# Mutating a minibinder against an RloB-like protein

The target was an RloB-like protein from Micromonosporaceae.

Target sequence: MGRRMASRRRAEDQRGFQVPAPRERGRVGARRVTDLRRRPAVREQRRTVLIVTNGESTERAYFTGLKHDRATHRVMVAVERGSPLEVVRGAARRRDTDDVDEAWAVCDVDQYRTREADAEASATQVRLVWSNPCFEIWLLLHHADCSGFVPNAAKASAKLARHVRRWDKTALDFDEFRDSVDDAVRRAKLLGEPPVANPSTAVWQVVEALG

Starting binder: SEDFEKFSPEEKKQAGIELGERLQQLRWEAKQLAKELKEKGDLEKAEEAEELMKEQAKLILEVSAEGSGSGNVDLMNQMEEMNKKAEEVLKELR

A model of the two together, with the target as the first chain:
């Protein structure tokens, strides 16, 4: 079920030093505080982060939108078709070819073997994150607390379709998720870790790696 | 219990998937029950549910490593036994 894309965003806002307004800063002050809180890129911590997924539609579109919306590092999104092992190998190969600082592989647990992909990720230092049963759990968490057992990908997709009007796995619209990414992170952390916990997802780790 | 050695390859795959789904379902139920028991202050029963969850987690990791549809009869037997144990434990704790 690999799907994806994230937009790259690299530069912090280079607005110069701001003198506090002579009077109260209200809502505008809140925005100025956010701007003054500088993203950490100033410490030569600008990194290149590679995200590799199995799917061309859903995951690529999601990560492309995510990188455009919030990434402070250079983000590359790529697709490797095949098993989780092949996604991990593709991530390692692309990292080595493209001078990437960290490489992530995003995979579904479903009913597939995890042993070989986990071993390869460890051996190549690719950061493998699982969703149990599948990536749609991560998407669902943008809209709901999802605490019910989810036996398989079909059930996950059915639950997601209750929240996204005209859900179409081939044409993900990131705007349906944009405003709720922090909610999804919070909810994912409460579910436990894949592959043991169901439902669960470690995709929140990728979000935090983008800056 | 079933004699999975006699199943066809397709029957082994399907039975393993079903056993694995049940294993995860029962762990999810144990988690909900442990939460309810903690909210009621019954910490001893909550600990028993959490011990069951730890045993289930170890088997889930082994099953995920091999794939629930792999046809591994030893794992299928372990899942069947664990699922029976879990059903009994949860019944007693409720």
């Amino acid at each position: 079920m690999g799907r994806r894309m994230a937009s790259r965003r690299r530069a912090e806002d280079q607005r110069g030093f701001q003198v506090p307004a002579p009077r109260e800063r209200g809502r505008v002050g809140a925005r100025r505080v956010t701007d003054l809180r500088r993203r950490p890129a100033v410490r030569e911590q600008r990194r290149t982060v590679l995200i590799v997924t199995n799917g061309e539609s859903t995951e690529r579109a999601y990560f492309t939108g995510l990188k455009h919306d919030r990434a402070t590092h250079r983000v590359m999104v790529a697709v490797e078709r095949g098993s989780p092992l092949e996604v991990v190998r593709g991530a390692a190969r692309r990292r080595d070819t493209d001078d990437v600082d960290e490489a992530w592989a995003v995979c579904d647990v479903d009913q597939y073997r995890t042993r070989e992909a986990d071993a390869e990720a460890s051996a190549t230092q690719v950061r493998l994150v699982w969703s149990n049963p599948c990536f749609e759990i991560w998407l669902l968490l943008h809209h709901a607390d999802c605490s019910g057992f989810v036996p398989n990908a079909a059930k996950a997709s059915a639950k997601l379709a209750r929240h996204v009007r005209r859900w179409d796995k081939t044409a993900l619209d990131f705007d349906e998720f944009r405003d709720s990414v922090d909610d999804a992170v919070r909810r994912a952390k409460l579910l436990g870790e894949p592959p043991v916990a169901n439902p669960s997802t470690a995709v929140w780790q990728v979000v935090e790696a983008l800056g | 219990s079933e004699d999975f050695e006699k199943f066809s390859p397709e029957e082994k795959k399907q039975a393993g998937i079903e056993l694995g789904e049940r294993l995860q379902q029962l762990r999810w139920e144990a988690k909900q029950l442990a939460k309810e028991l903690k909210e009621k202050g019954d910490l001893e029963k909550a600990e028993e549910a959490e011990e069951l969850m730890k045993e289930q987690a170890k088997l889930i990791l082994e099953v995920s490593a091999e794939g629930s549809g792999s046809g591994n009869v030893d794992l299928m037997n372990q899942m069947e036994e664990m699922n029976k144990k879990a059903e009994e434990v949860l019944k007693e704790l409720r």

All structures and binding effects described here were computed, and none should be taken as an experimental finding.

## Gln25 to Glu, Ser64 to Ala, Asn77 to Lys

Binder Gln25 rested on target Phe149, Ser64 met target Thr114 and Pro195, and Asn77 had no lasting contact. Predicted binding was much weaker. The mutant found no reliable placement, and no single mutation could be blamed.

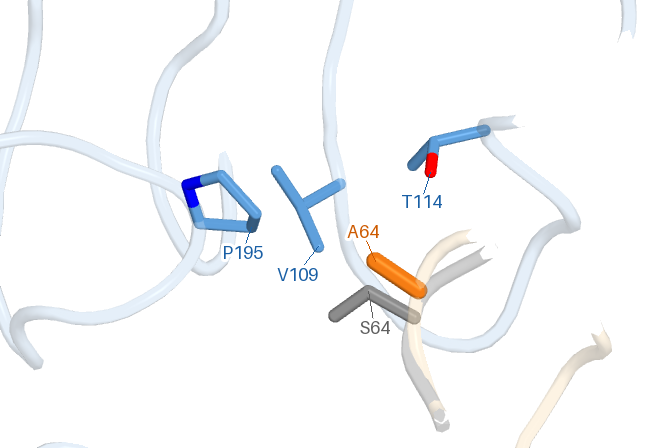
Ser64 to Ala overlaid near target Val109, Thr114 and Pro195, with the old side chain gray, the new orange and the target blue. The close-ups each come from a single predicted structure, whose polar contacts are dashed; the text goes by what most predictions agree on, which may be fewer bonds.

## Gly20 to Phe

Gly20, in the binder's first helix, made no consistent target contact. Replacing it was predicted to be helpful, and this became the working design. Phe20 also lacked a steady partner, but binder Glu66 gained a backbone hydrogen bond to target Arg113. Removing a flexible glycine may have steadied the helix.

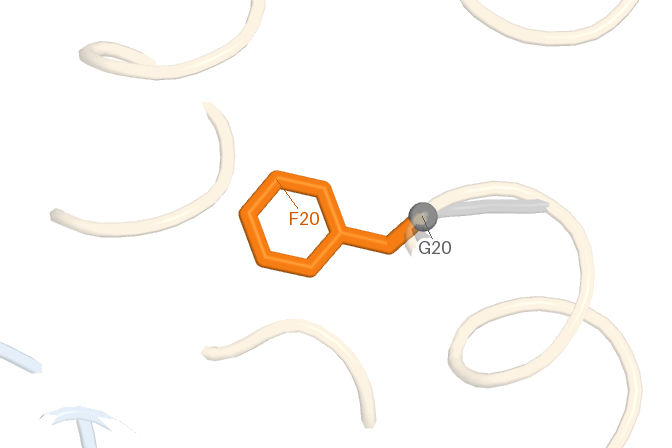
Gly20 to Phe, superimposed, with no target residue close enough to draw.

## Trp28 to Ile, Lys35 to Asp, Leu61 to Tyr

Trp28 covered target Ser147, Gly148 and Phe149, Leu61 lay against target Pro195 and Val196, and Lys35 was free. The combination was computed to be very unfavorable. No clear pose emerged, perhaps because both packing patches were disturbed.

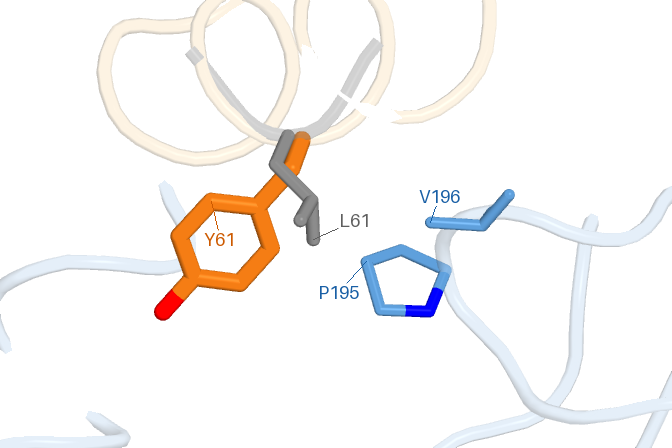
Leu61 to Tyr overlaid near target Pro195 and Val196.

## Lys13 to Asn

Lys13 only grazed target Gln111. Predicted binding was sharply reduced, leaving no dependable pose. The contacts did not explain this loss.

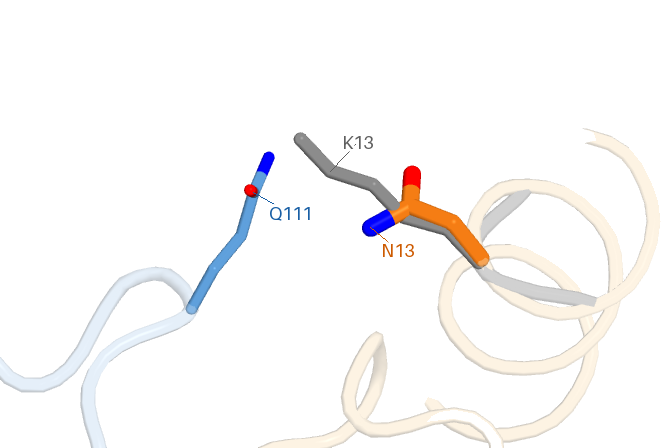
Lys13 to Asn overlaid near target Gln111.

## Ala65 to Asn, Glu66 to Gln

Ala65's backbone hydrogen-bonded to target Thr114 and Arg115, while Glu66 formed salt bridges with target Arg113 and Arg115. The pair was predicted to weaken binding greatly. Placement became uncertain, possibly through crowding at position 65 or the lost charge.

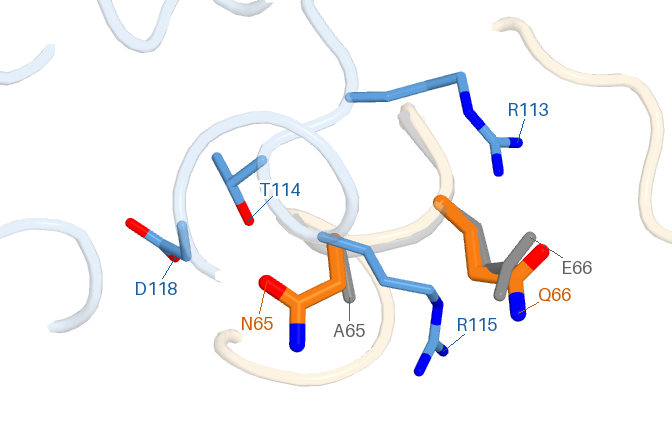
Ala65 to Asn and Glu66 to Gln overlaid near target Arg113, Thr114 and Arg115.

## Gln24 to His, Arg27 to Pro, Gly67 to Glu

Gln24 hydrogen-bonded to target Asn132 and Asn198, Arg27 touched target Val196, and Gly67 skimmed target residues 111–113. Predicted binding was far weaker, with no settled pose. Proline, lacking a backbone NH, may have broken the first helix, though it was not tested alone.

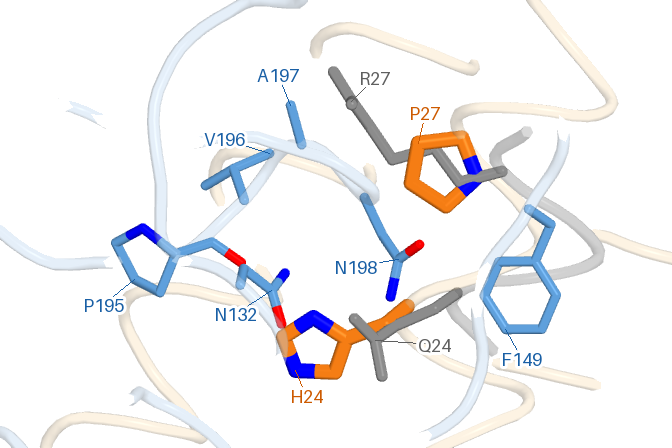
Gln24 to His and Arg27 to Pro overlaid near target Asn132, Val196 and Asn198.

## Gln25 to Leu, Lys38 to Tyr, Ala65 to Glu

Gln25 contacted target Phe149, Ala65 held target Thr114 and Arg115, and Lys38 had no partner. These mutations were predicted to be very harmful. No trustworthy complex formed, so any attraction between Glu65 and the target's arginines was apparently insufficient.

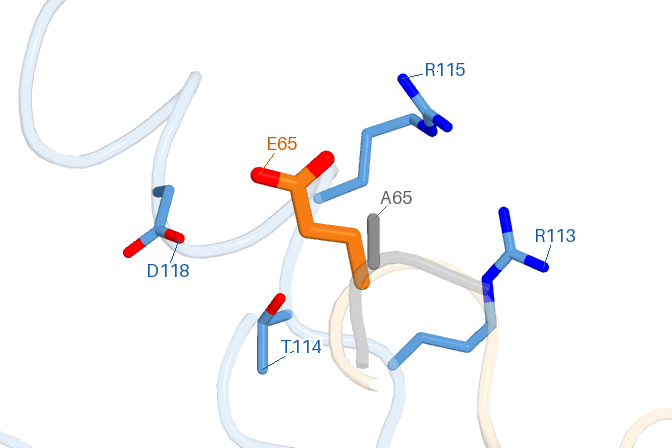
Ala65 to Glu overlaid near target Arg113, Thr114 and Arg115.

## Glu21 to Lys, Glu36 to Asp, Ala57 to Leu

Glu21 leaned on target Phe149 and Pro151, Ala57 met target Val196, and Glu36 was unengaged. Predicted binding was greatly reduced, and the pose was unresolved. Charge reversal, added bulk or aspartate's poor helix propensity could each have contributed.

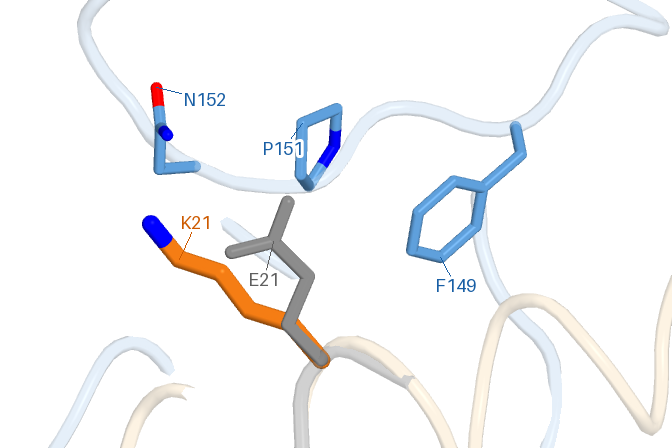
Glu21 to Lys overlaid near target Phe149, Pro151 and Asn152.

## Phe20 to Gln, Lys35 to Ile, Ala65 to Gly

Of these, only Ala65 consistently touched the target, at Thr114 and Arg115. The set was computed to be strongly unfavorable. It gave no reliable pose, and the contacts could not identify the cause.

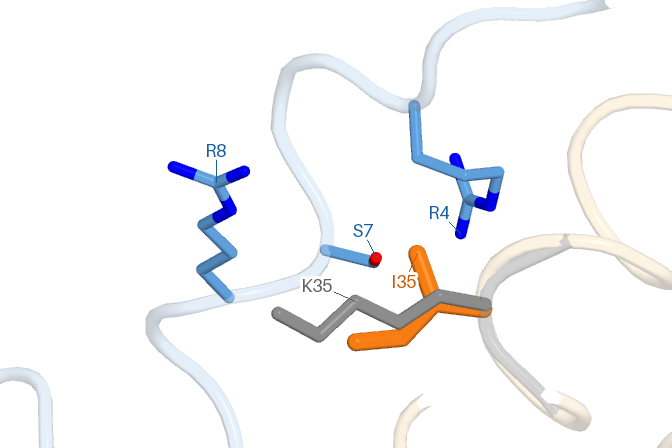
Lys35 to Ile overlaid near target Arg4, Ser7 and Arg8.

## Trp28 to Gln, Ala57 to Leu

Trp28 hydrogen-bonded to the backbone of target Ser147 and lay across that loop, while Ala57 touched target Val196. Predicted binding was much weaker, without a defined pose. Glutamine can donate a hydrogen bond but lacks tryptophan's flat face, a plausible cost, although Leu57 may also have mattered.

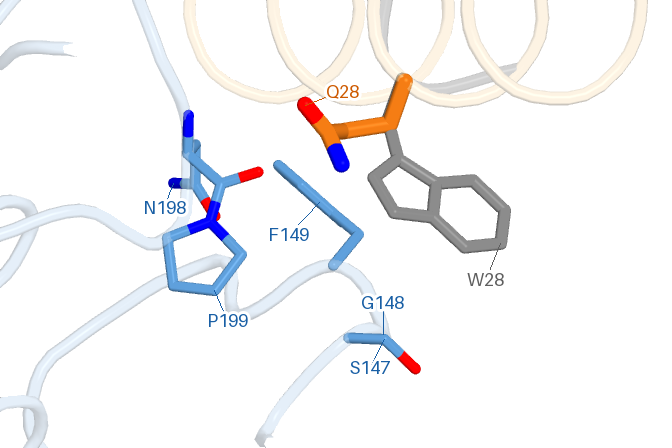
Trp28 to Gln overlaid near target Ser147, Gly148 and Phe149.

## Lys38 to Asp, Ala65 to Ile

Lys38 had no regular contact, whereas Ala65 bonded to target Thr114 and Arg115. The mutations were predicted to be highly harmful. Asp38 stayed unengaged, and Ile65 kept the Arg115 contacts but lost the Thr114 bond. Its branched side chain may have hindered close approach.

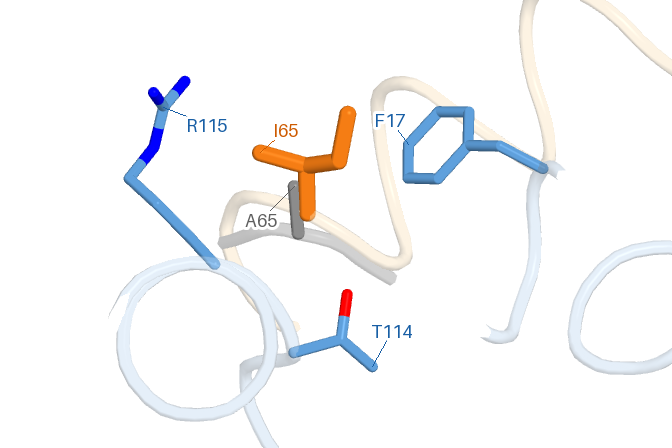
Ala65 to Ile with target Phe17, Thr114 and Arg115.

## Glu21 to Val, Gln24 to Tyr

Both original residues touched target Phe149, and Gln24 also bridged target Asn132 and Asn198. This pair was predicted to weaken binding severely. No convincing pose remained, perhaps because tyrosine could not reproduce the amide's hydrogen bonds, or because valine suited the helix poorly.

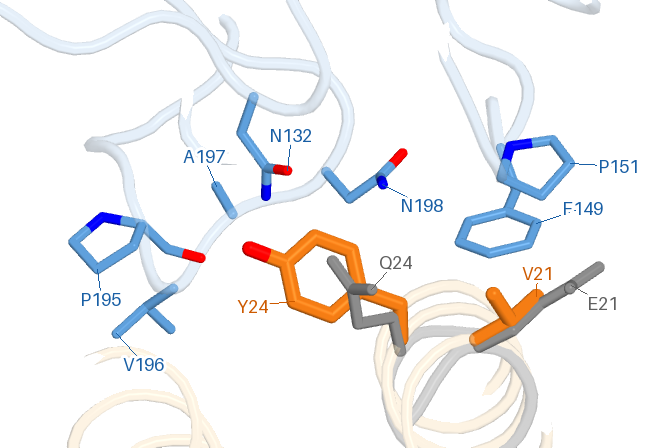
Gln24 to Tyr and Glu21 to Val overlaid near target Asn132, Phe149 and Asn198.

## Ser64 to Ala, Ala65 to Gly

These residues, near the end of the second helix, used their backbones to hold the target's Thr114–Arg115 segment. Predicted binding was improved, and both mutations joined the working design. Those hydrogen bonds survived, although binder Glu66 lost its links to target Arg113. Small residues probably suited this backbone pairing. Each mutation had appeared in an unfavorable mutant, so a poor combination need not condemn its members.

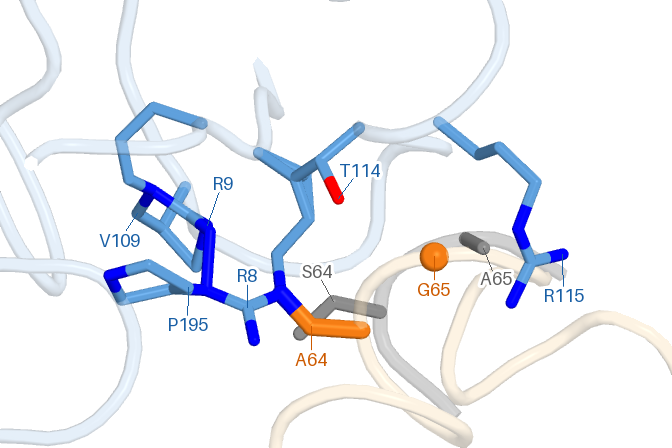
Ser64 to Ala and Ala65 to Gly with target Thr114, Arg115 and Pro195.

## Trp28 to Val

Trp28 still bonded to target Ser147 and covered target Gly148 and Phe149. Valine was computed to be very unfavorable, leaving no credible pose. This isolated mutation suggested that the indole's broad surface, its NH donor or both anchored the binder.

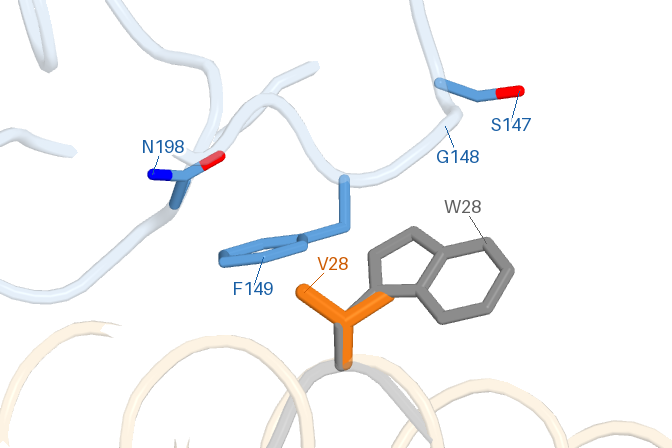
Trp28 to Val overlaid near target Ser147, Gly148 and Phe149.

## Ala57 to Leu, Ala64 to Leu, Gly65 to Asp

Ala57 touched target Val196, while Ala64 and Gly65 paired with the target's Thr114–Arg115 segment. Predicted binding was weaker. Leu57 scarcely reached Val196, Asp65 lost the Thr114 bond, and binder Gln24 and Trp28 lost their hydrogen bonds. New bonds to target Gln111 and Asn152 did not compensate. Extra bulk may have nudged the binder off its anchors.

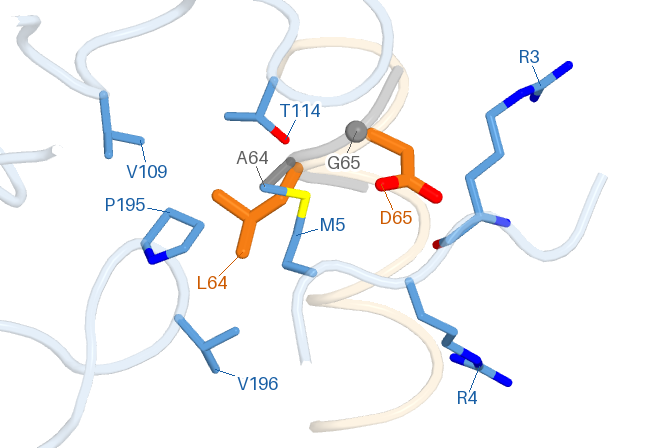
Ala64 to Leu and Gly65 to Asp with target Thr114, Pro195 and Val196.

## Gln25 to Val

Gln25 sat against target Phe149. The swap was predicted to be very harmful. Val25 kept that contact, but the binder shifted and its Gln24 lost the hydrogen bonds to target Asn132 and Asn198. A short, beta-branched side chain may have met the ring only at the expense of its neighbor's alignment.

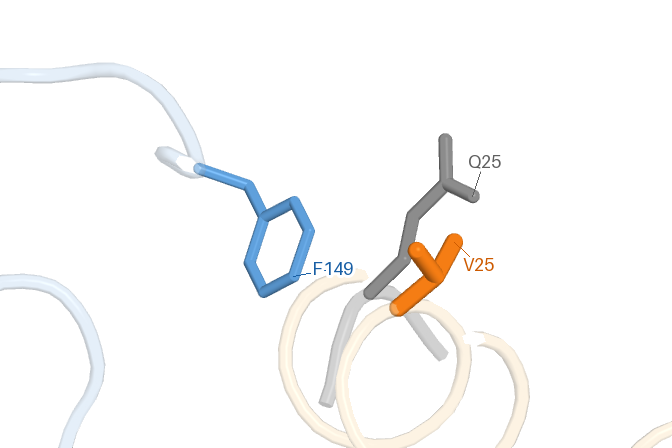
Gln25 to Val with target Phe149.

## Gln25 to Glu, Glu47 to Lys, Ser68 to Pro

Gln25 contacted target Phe149, Glu47 had no stable partner, and loop residue Ser68 brushed target Asp110 and Gln111. Together the mutations were predicted to strengthen binding, and all were kept.

Glu25 retained the Phe149 contact and Lys47 remained free. Binder Pro68 and Phe20 now lay against target Tyr112, and Ala64 gained a backbone bond with target Arg113, though packing against target Gln111 and Pro151 was lost. Proline may have organized the loop, but its contribution was not isolated.

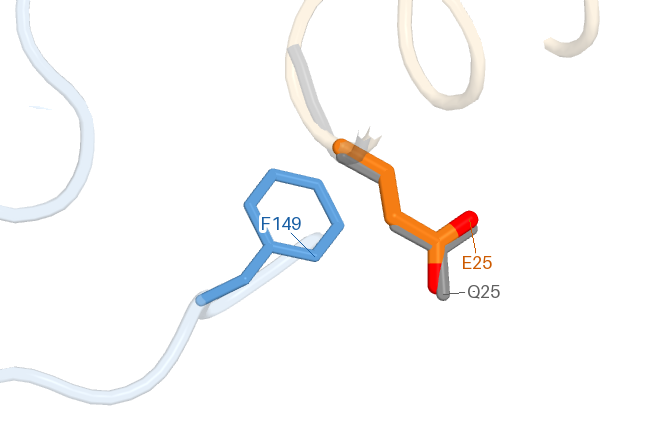
Gln25 to Glu with target Phe149.

## Arg27 to Ser

Arg27 rested on target Val196. Predicted binding was essentially unchanged, and the working design kept arginine. Ser27 gave up the contact while binder Glu21 regained target Pro151, suggesting that Arg27's packing was dispensable.

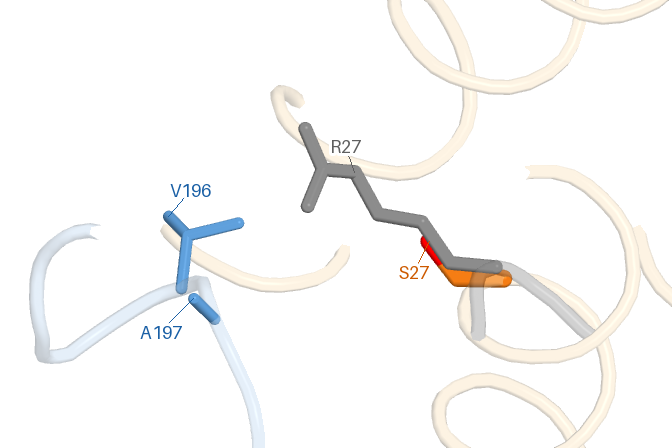
Arg27 to Ser with target Val196 and Ala197.

## What the predictions favored

The best design carried Gly20 to Phe, Gln25 to Glu, Glu47 to Lys, Ser64 to Ala, Ala65 to Gly and Ser68 to Pro. Its predicted binding was far stronger than the starting binder's, with a confidently modelled interface.

Final sequence: SEDFEKFSPEEKKQAGIELFERLQELRWEAKQLAKELKEKGDLEKAKEAEELMKEQAKLILEVAGEGPGSGNVDLMNQMEEMNKKAEEVLKELR

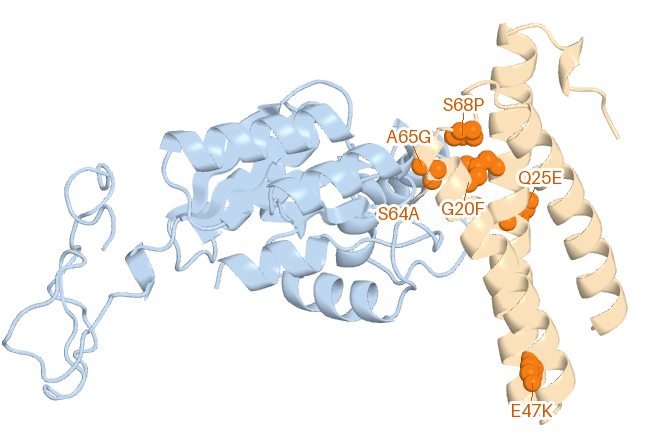
The final complex, target pale blue and binder pale orange, with mutated side chains as orange spheres.

On the binder's first helix, the predictions favored Trp28 across target residues 147–149, the Gln24 amide between target Asn132 and Asn198, and Glu or Gln at position 25 against target Phe149. Hydrophobic Ile60 and Leu61 covered the target's Pro195–Val196 patch. Small residues at binder positions 64 and 65 suited backbone pairing around target Thr114, while the rings of Phe20 and Pro68 met target Tyr112.

The predictions argued against valine at binder positions 25 or 28 and asparagine at 13. Less certainly, since these came only in combinations, they disfavored replacing Gln24, putting proline inside the first helix, and adding bulk at 57, 64 or 65.